# Fitting a nanobody to a bacterial methyltransferase-domain protein

The binding site on this target, a bacterial methyltransferase small domain-containing protein, mixes greasy side chains, charged groups and exposed loop backbone. A nanobody has to cover the nonpolar surface while compensating the polar groups for the water it displaces.

Target sequence: MSAEAGQGYTEDSLFDGALRCWQPRAGYRFSVDAVLLGHFSAPRPGDRILDLGAGCGIVSLILAYRWPEVRITALELQPELADLSRLNAEINGFSDRFSVITGDFGLIREQVAAGSFDWVFCNPPYRNPADGRVSTDAVQALARHELQADLPAVARAAAFALRNRGRAVFIYPASRLPGLIFTMKNHGLEPKRLQSIHSYPGGEGKLVLLEAVKGGGVEMKLLPPFSIYQEAGGVYTPAMATRYRK

Starting nanobody: EVQLVESGGGLVQPGGSLRLSCAASRFNFSNYYMYWVRQAPGKGLEWVSEIEQDGGDTKYPDSVKGRFTISRDNAKNTLYLQMNSLRPEDTAVYYCAAADALSRLFYEGGEFDYRGQGTLVTVSS

Here is the predicted structure of the unmutated complex.
């Protein structure tokens, strides 16, 4: 299938052009959060990965590119985005190990078999619904309220889909970390690795990456902070820059 | 320190056009989302346009869509706003603004990582 760029879609690339991704020009578009999420964990050959709320498939695409022998299932509610994720898998040559389900993760029991995944990845919707527009406090409050309401459903879906000792990986607002941890533990997902994401060293953390283990024991590693830029107004850190290259 | 310096404002008749420029220095312009925002007399900040880092995507509110065009030249560290079919209600101080990729995810109305001093646009018959 060929959709033309500039008619409602853009074609973007990562890894110096080695990974191509079509996404809608307007509405939900991937950003640095998806890139960070796709780099946080290291699945093994043959691991089965579920991407909850996959959108255009960008997190799944990054994982499939970085880990040639993983098997991916992307679950996406919106048929247009699910079809786009299928196209993106095809144009990158991943179709044999990358499948897409159009479905509601709230109905996960009807979508996948219990305990059939080694990994779950989720980039929950926490972003400003205006997609970079300056919005009123009411619009931002509604978006934040909707994010909080969805987290238990994400945790339930992840816990259902994961095998015992399987891992769930999230990216989430740092300001809401207590709620994330509380919700994950209430659903048997024990936090094991946490990393804060900052614009630059010395700034407040804005996002967290959290990896949790189904049925895991206590004790968590707090990883060194990750900074996007070397300083305020500066260039990307080498660590950030390499997440976009080969 | 980061500098954003707007220029190109002035007095123009309704239906006219103006082109605003924003010269950026002392920060890595190509790594930032760029914005035009405006403040009419006695009003709060209003978002006018957004452009992503490589210029591939642009966004406008309905109030200016089809009349205003944002663009950027990363080689010259310069942001532009072409304003056509100007109306009296477009009268405002126009500001160039920037947000990094992380801050853009949590943008909360009117607060940016950086904002310039502004340039006045007056649309008057």
């Amino acid at each position: 299938m060929s959709a033309e760029a500039g008619q409602g879609y853009t074609e973007d690339s990562l890894f110096d052009g080695a990974l191509r991704c079509w996404q809608p020009r307007a509405g939900y578009r991937f950003s640095v959060d998806a890139v960070l999420l796709g780099h946080f964990s290291a699945p093994r050959p043959g691991d089965r990965i579920l991407d909850l709320g996959a959108g255009c498939g960008i997190v799944s695409l990054i994982l499939a590119y970085r880990w040639p022998e993983v098997r991916i299932t992307a679950l996406e509610l919106q048929p247009e985005l699910a079809d786009l994720s299928r196209l993106n898998a095809e144009i990158n040559g991943f179709s044999d190990r990358f499948s897409v389900i159009t479905g509601d993760f709230g109905l996960i029991r009807e979508q996948v078999a219990a305990g059939s995944f080694d990994w779950v990845f989720c980039n929950p919707p926490y972003r400003n619904p205006a997609d970079g527009r300056v919005s009123t406090d009411a619009v931002q409050a509604l978006a934040r309220h909707e994010l909080q309401a969805d987290l238990p459903a994400v945790a339930r879906a992840a816990a259902f889909a994961l095998r015992n000792r399987g891992r769930a990986v999230f990216i989430y607002p740092a300001s809401r970390l207590p709620g994330l941890i509380f919700t994950m533990k209430n659903h048997g997902l024990e936090p094991k690795r946490l990393q804060s994401i900052h614009s630059y060293p010395g700034g407040e953390g804005k996002l967290v990456l959290l990896e949790a283990v189904k049925g895991g024991g206590v004790e968590m590693k707090l990883l060194p902070p990750f900074s996007i830029y070397q300083e305020a107004g500066g260039v990307y850190t080498p660590a950030m820059a390499t997440r976009y290259r080969k | 320190e980061v500098q954003l310096v707007e220029s190109g404002g002035g007095l123009v008749q309704p239906g006219g056009s103006l082109r605003l420029s924003c010269a950026a220095s002392r920060f890595n312009f190509s790594n930032y989302y760029m914005y035009w925002v405006r403040q009419a007399p006695g009003k709060g900040l209003e978002w006018v346009s957004e452009i992503e880092q490589d210029g591939g995507d642009t966004k406008y509110p309905d109030s200016v869509k089809g009349r205003f065009t944002i663009s950027r030249d990363n080689a010259k560290n310069t942001l532009y706003l072409q304003m056509n079919s100007l109306r009296p209600e477009d009268t405002a101080v126009y500001y160039c603004a920037a947000a990094d990729a992380l801050s853009r995810l949590f943008y909360e109305g009117g607060e940016f990582d950086y904002r310039g001093q502004g340039t006045l646009v007056t649309v008057s018959s």

All structures and binding outcomes here are predictions, with no measured affinities behind them. Residues are numbered sequentially along each chain, not by an antibody scheme. Each mutant is made from, and compared with, the running best.

## CDR1 and CDR3 at the target's C-terminal loop

The first nanobody mutation, Y32F, is computed to be unfavorable. In CDR1, Y32 rests against target Y229 and G233 and hydrogen-bonds to the G233 backbone. The mutant has no reliable pose, but phenylalanine lacks only the hydroxyl, which suggests that this bond is useful.

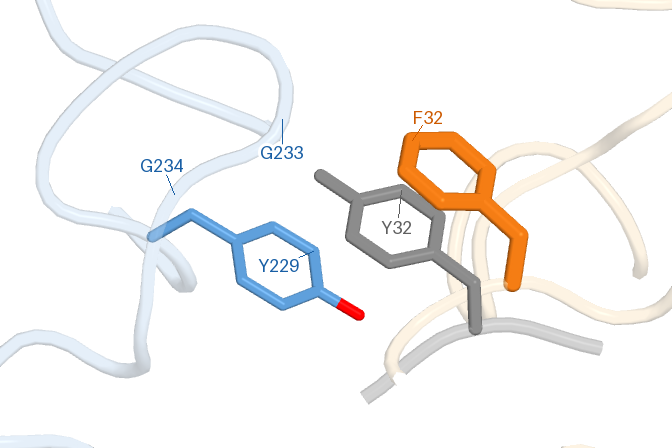
Y32F, with the old side chain in gray, the new one in orange, and target Y229, G233 and G234 in blue. These views use one predicted model apiece and draw its polar contacts as dashes; the text follows the consensus of the predictions, so the two can differ.

With D100H, predicted affinity falls sharply. This CDR3 aspartate hydrogen-bonds to target S199 and lies against Y229. Histidine is bulkier and lacks the negative charge, so it may fit poorly, though its placement is uncertain.

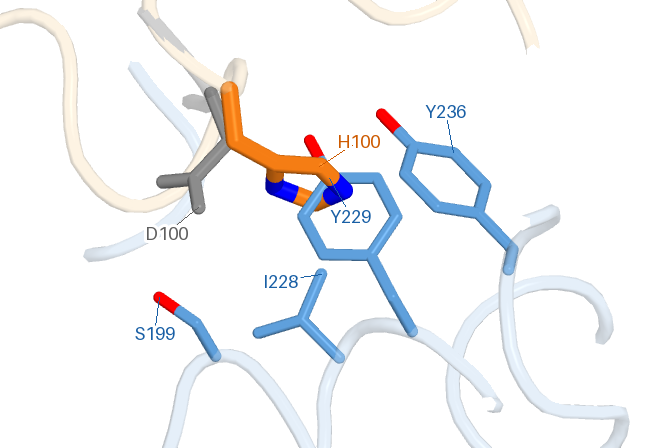
D100H laid onto the earlier design's pose, with target S199, I228, Y229 and Y236.

Y32T makes predicted binding much weaker, and no dependable pose emerges. Threonine has a hydroxyl but is probably too short to reach target G233, and it has no ring to lay against Y229. The milder loss with phenylalanine suggests that both ring and hydroxyl contribute.

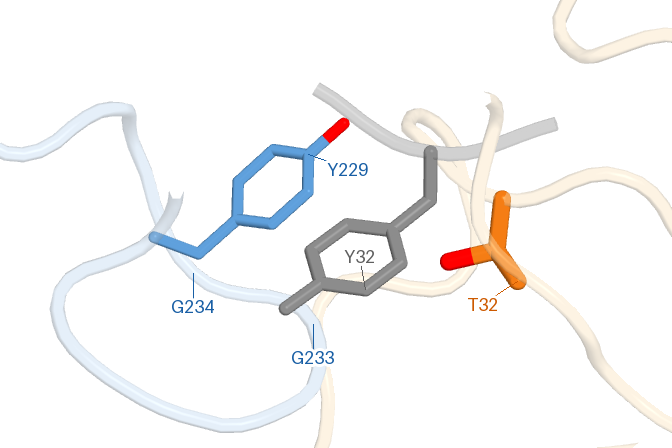
Y32T beside target Y229, G233 and G234.

## The far end of CDR3 and the CDR2 edge

The double mutant E108V/F112Y is predicted to be harmful. Neither CDR3 residue touches the target consistently beforehand, and the mutant cannot be placed with confidence, so contacts do not explain the loss.

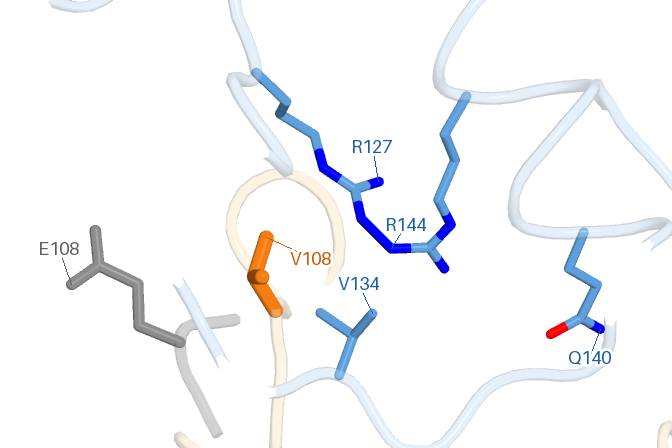
E108V with target R127, V134, Q140 and R144.

Predicted binding is also weaker for E52S/G110L. In CDR2, E52 forms a salt bridge with target R29, although it sits near the like charge of target D12. Binder G110 has no lasting contact. Serine gives up the salt bridge and leucine may restrict CDR3, but the pose is uncertain and either could be responsible.

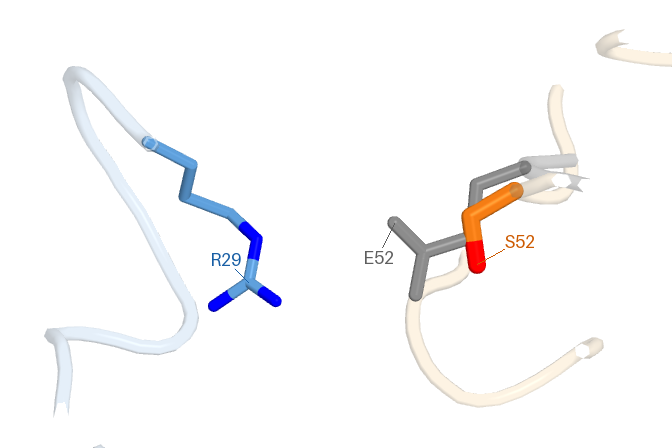
E52S next to target R29.

For D57S, predicted affinity rises. The CDR2 aspartate forms a salt bridge with target R29, whereas serine stays against that arginine and hydrogen-bonds to the backbone of target R25. Binder K59 gains a bond to the target's G27 backbone, binder E52 settles against R29, and framework W47 meets target A130.

Close like-charge pairings ease between binder E52 and target D12, and between binder R104 and target R127, while binder N31 loses touch with target Y236. A small, neutral side chain may let CDR2 seat more comfortably. D57S is carried forward.

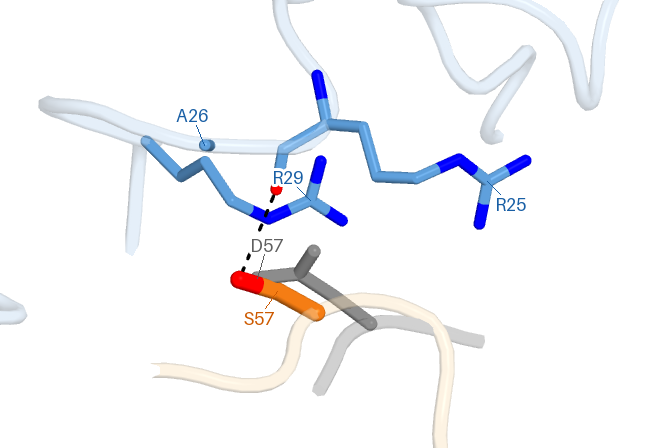
D57S with target R25, A26 and R29.

## Around the rim of the interface

Y33R/R104K is computed to be strongly unfavorable. Binder Y33 only grazes target S31, while binder R104 now forms a salt bridge with target D131 and bonds through its backbone to target N128. Lysine keeps the charge but changes its geometry, and arginine at 33 replaces a ring with another positive charge. The mutant has no trustworthy pose, and the two effects cannot be separated.

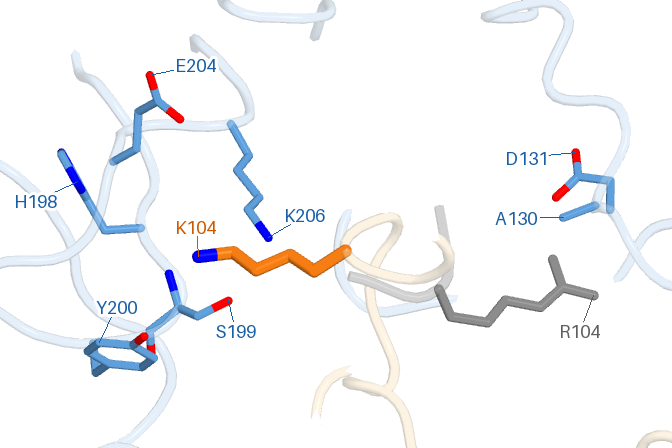
R104K laid onto the earlier design's pose, with target residues including A130, D131, Y200 and E204.

Predicted binding is stronger with Y107L/Y114W. Binder Y107 only brushes target N128, and leucine makes no steady contact. At binder position 114, tryptophan turns a glancing touch on target A232 and G233 into real packing. The pose shifts, and binder R104 loses its bonds to target N128 and D131. A broader ring plausibly suits the small residues of the target loop, but neither mutation is tested alone. Both join the running best.

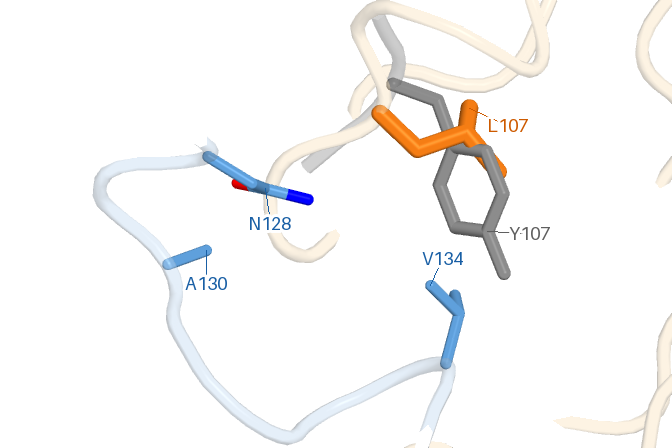
Y107L near target N128, A130 and V134.

D54W leaves predicted affinity about the same. It removes a negative charge close to target D12, but the tryptophan finds no stable partner. Binder N31 and L105 gain backbone hydrogen bonds to target Y229 and R127, respectively, without a clear net benefit. The running best keeps D54.

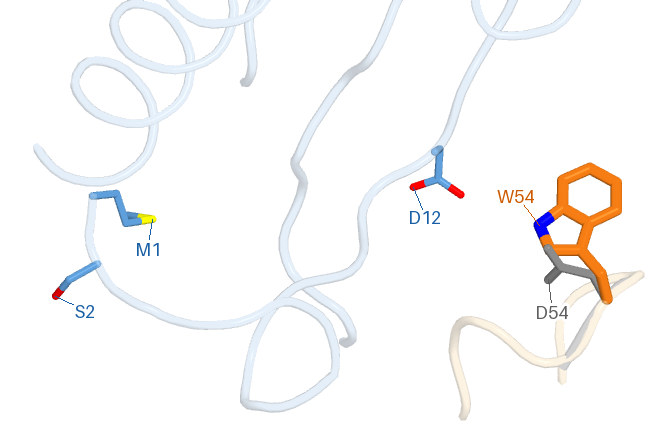
D54W with target M1, S2 and D12.

E108S is predicted to be harmless, with no real gain. The glutamate has no steady contact, and serine just skims target D131 in a shifted pose. This side chain seems to contribute little, and the mutation is not kept.

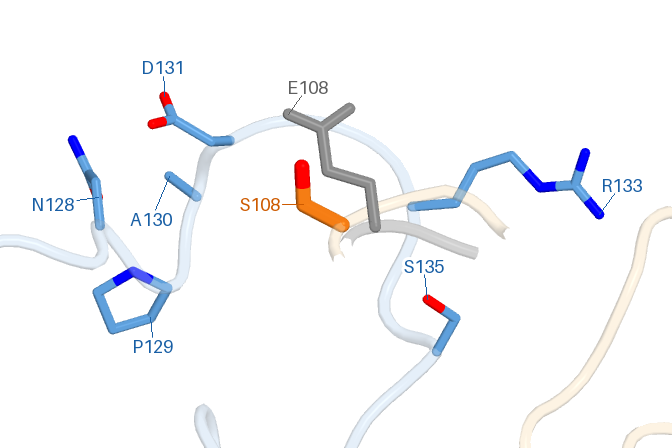
E108S beside target N128, D131, R133 and their neighbors.

## CDR2 and the contact with target S199

S57D/D100P sends predicted affinity steeply down, leaving no reliable pose. Restoring aspartate at 57 undoes an earlier gain, while proline at 100 cannot make the side-chain hydrogen bond to target S199 and constrains the backbone. Both probably contribute.

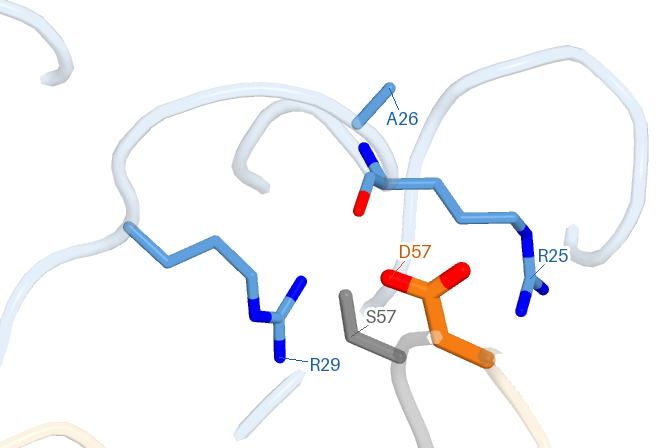
S57D with target R25, A26 and R29.

D100E is computed to be highly unfavorable too. Glutamate keeps the charge and adds just one methylene group, yet the complex can no longer be modelled confidently. Charge alone is apparently insufficient beside target S199 and Y229.

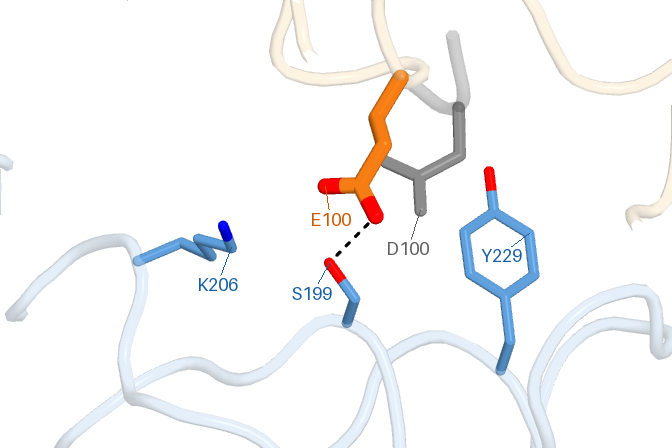
D100E near target S199, K206 and Y229.

With D100L, predicted binding is far weaker and the pose is again unresolved. Leucine branches much as aspartate does, but its side chain cannot hydrogen-bond to target S199. Together, the histidine, proline, glutamate and leucine mutants suggest a need for a short acceptor in a precise position.

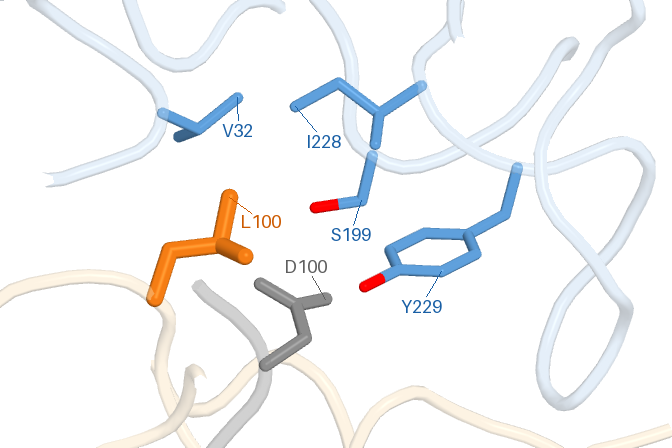
D100L among target V32, S199, I228 and Y229.

## CDR1 along the target's glycine pair

N28V is predicted to be helpful. The asparagine's backbone hydrogen-bonds to the backbone of target G233. Valine preserves that bond and adds packing against target G234 and V235. Since the main chain does the polar work, a compact nonpolar side chain probably makes better use of the neighboring surface. N28V enters the running best.

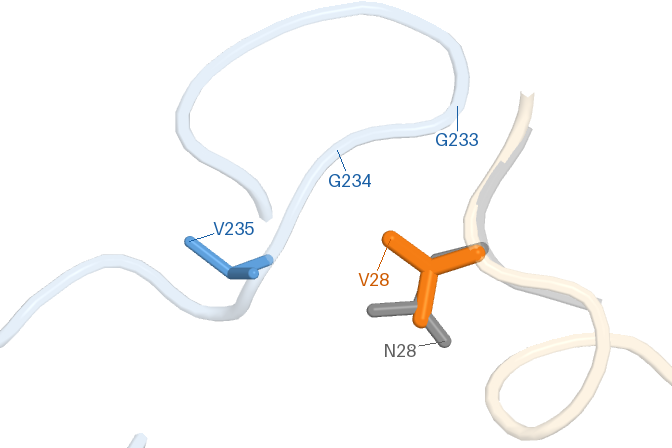
N28V against target G233, G234 and V235.

## The middle of CDR3

Predicted affinity falls with L105P. Leucine lies against target D33, whereas proline contacts target Y126 instead, and binder A101 loses its backbone hydrogen bond to target Y229. Proline's rigid ring may distort the loop enough to disturb a bond several residues away.

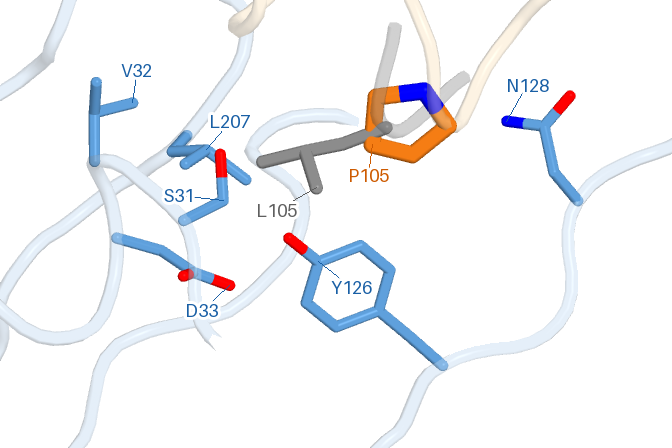
L105P with target residues including V32, D33, Y126 and L207.

L107D is computed to be unfavorable. Where leucine has no steady partner, aspartate presses against target R133, forms a salt bridge with it and hydrogen-bonds to its backbone. Binder Y35 and F112 also reach that arginine. These added contacts do not explain the loss, although the cost of stripping water from charged groups may play a part.

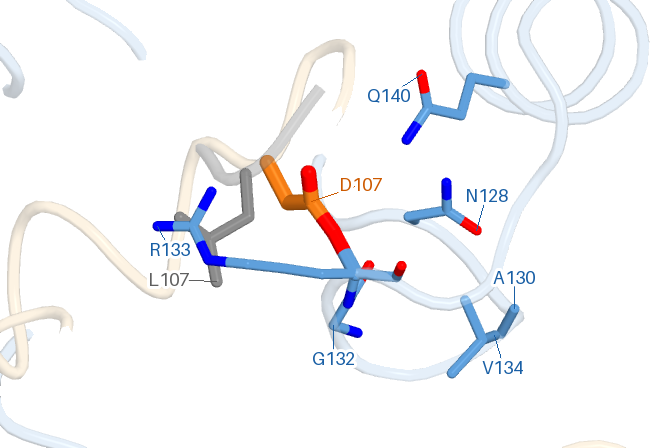
L107D beside target G132, R133, V134 and nearby residues.

For Y33N/L107H, predicted binding is much weaker. Binder Y33 makes only slight contact with target S31, binder L107 has none that persists, and the mutant yields no convincing pose, so contacts offer little explanation. Both mutants that replace Y33 fare badly, hinting at a structural role for its ring, but each carries a second mutation.

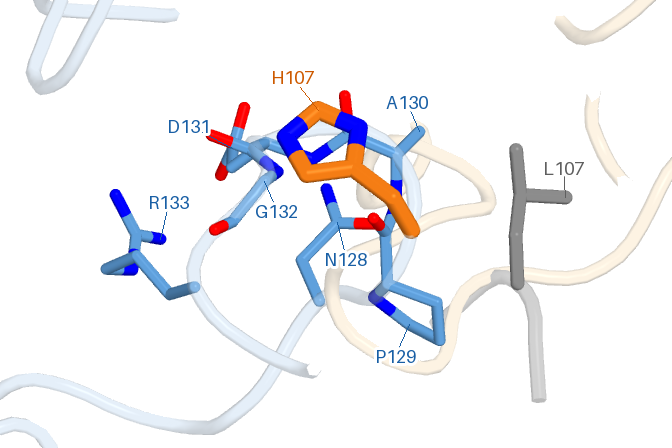
L107H laid onto the earlier design's pose, with target N128 through R133.

## The interface as a whole

The best design overall is N28V/D57S/Y107L/Y114W. Its predicted binding is much stronger than that of the starting nanobody, and its interface is modelled with moderate confidence.

Final nanobody: EVQLVESGGGLVQPGGSLRLSCAASRFVFSNYYMYWVRQAPGKGLEWVSEIEQDGGSTKYPDSVKGRFTISRDNAKNTLYLQMNSLRPEDTAVYYCAAADALSRLFLEGGEFDWRGQGTLVTVSS

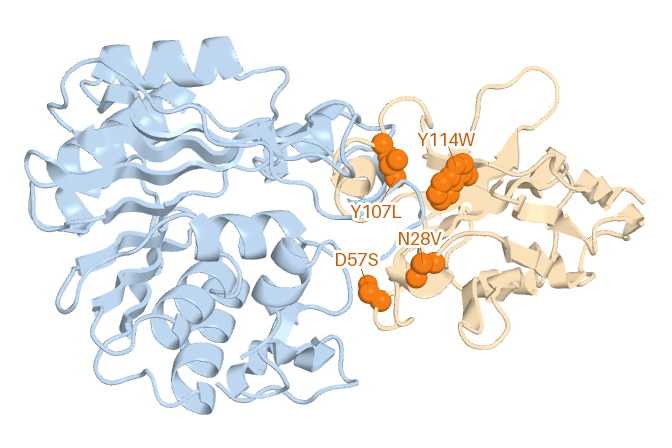
The final complex, with the target in pale blue, the binder in pale orange and the side chains that differ from the start as orange spheres.

In this model, CDR3 covers the nonpolar center of the site. Binder L102 nestles among target I197, L207, I228 and their neighbors, and binder F106 lies on target P173, K206 and L207. Neither is mutated, so their importance is inferred from contacts alone. Nearby, binder R104 again pairs with target D131, and the predictions strongly favor aspartate at binder position 100, bonded to target S199.

Along the target's C-terminal loop, they favor a binder with tyrosine at 32 and a compact hydrophobic residue at 28, plus tryptophan at 114, which is tested only together with leucine at 107. In CDR2 they prefer serine to aspartate at 57, while binder E52 supplies the salt bridge to target R29.

The predictions argue against replacing binder D100, removing the ring or hydroxyl of Y32, or putting proline at 105, and more tentatively against replacing Y33. They also disfavor aspartate at 107: there, as at 57, a neutral side chain does better than one that forms a salt bridge.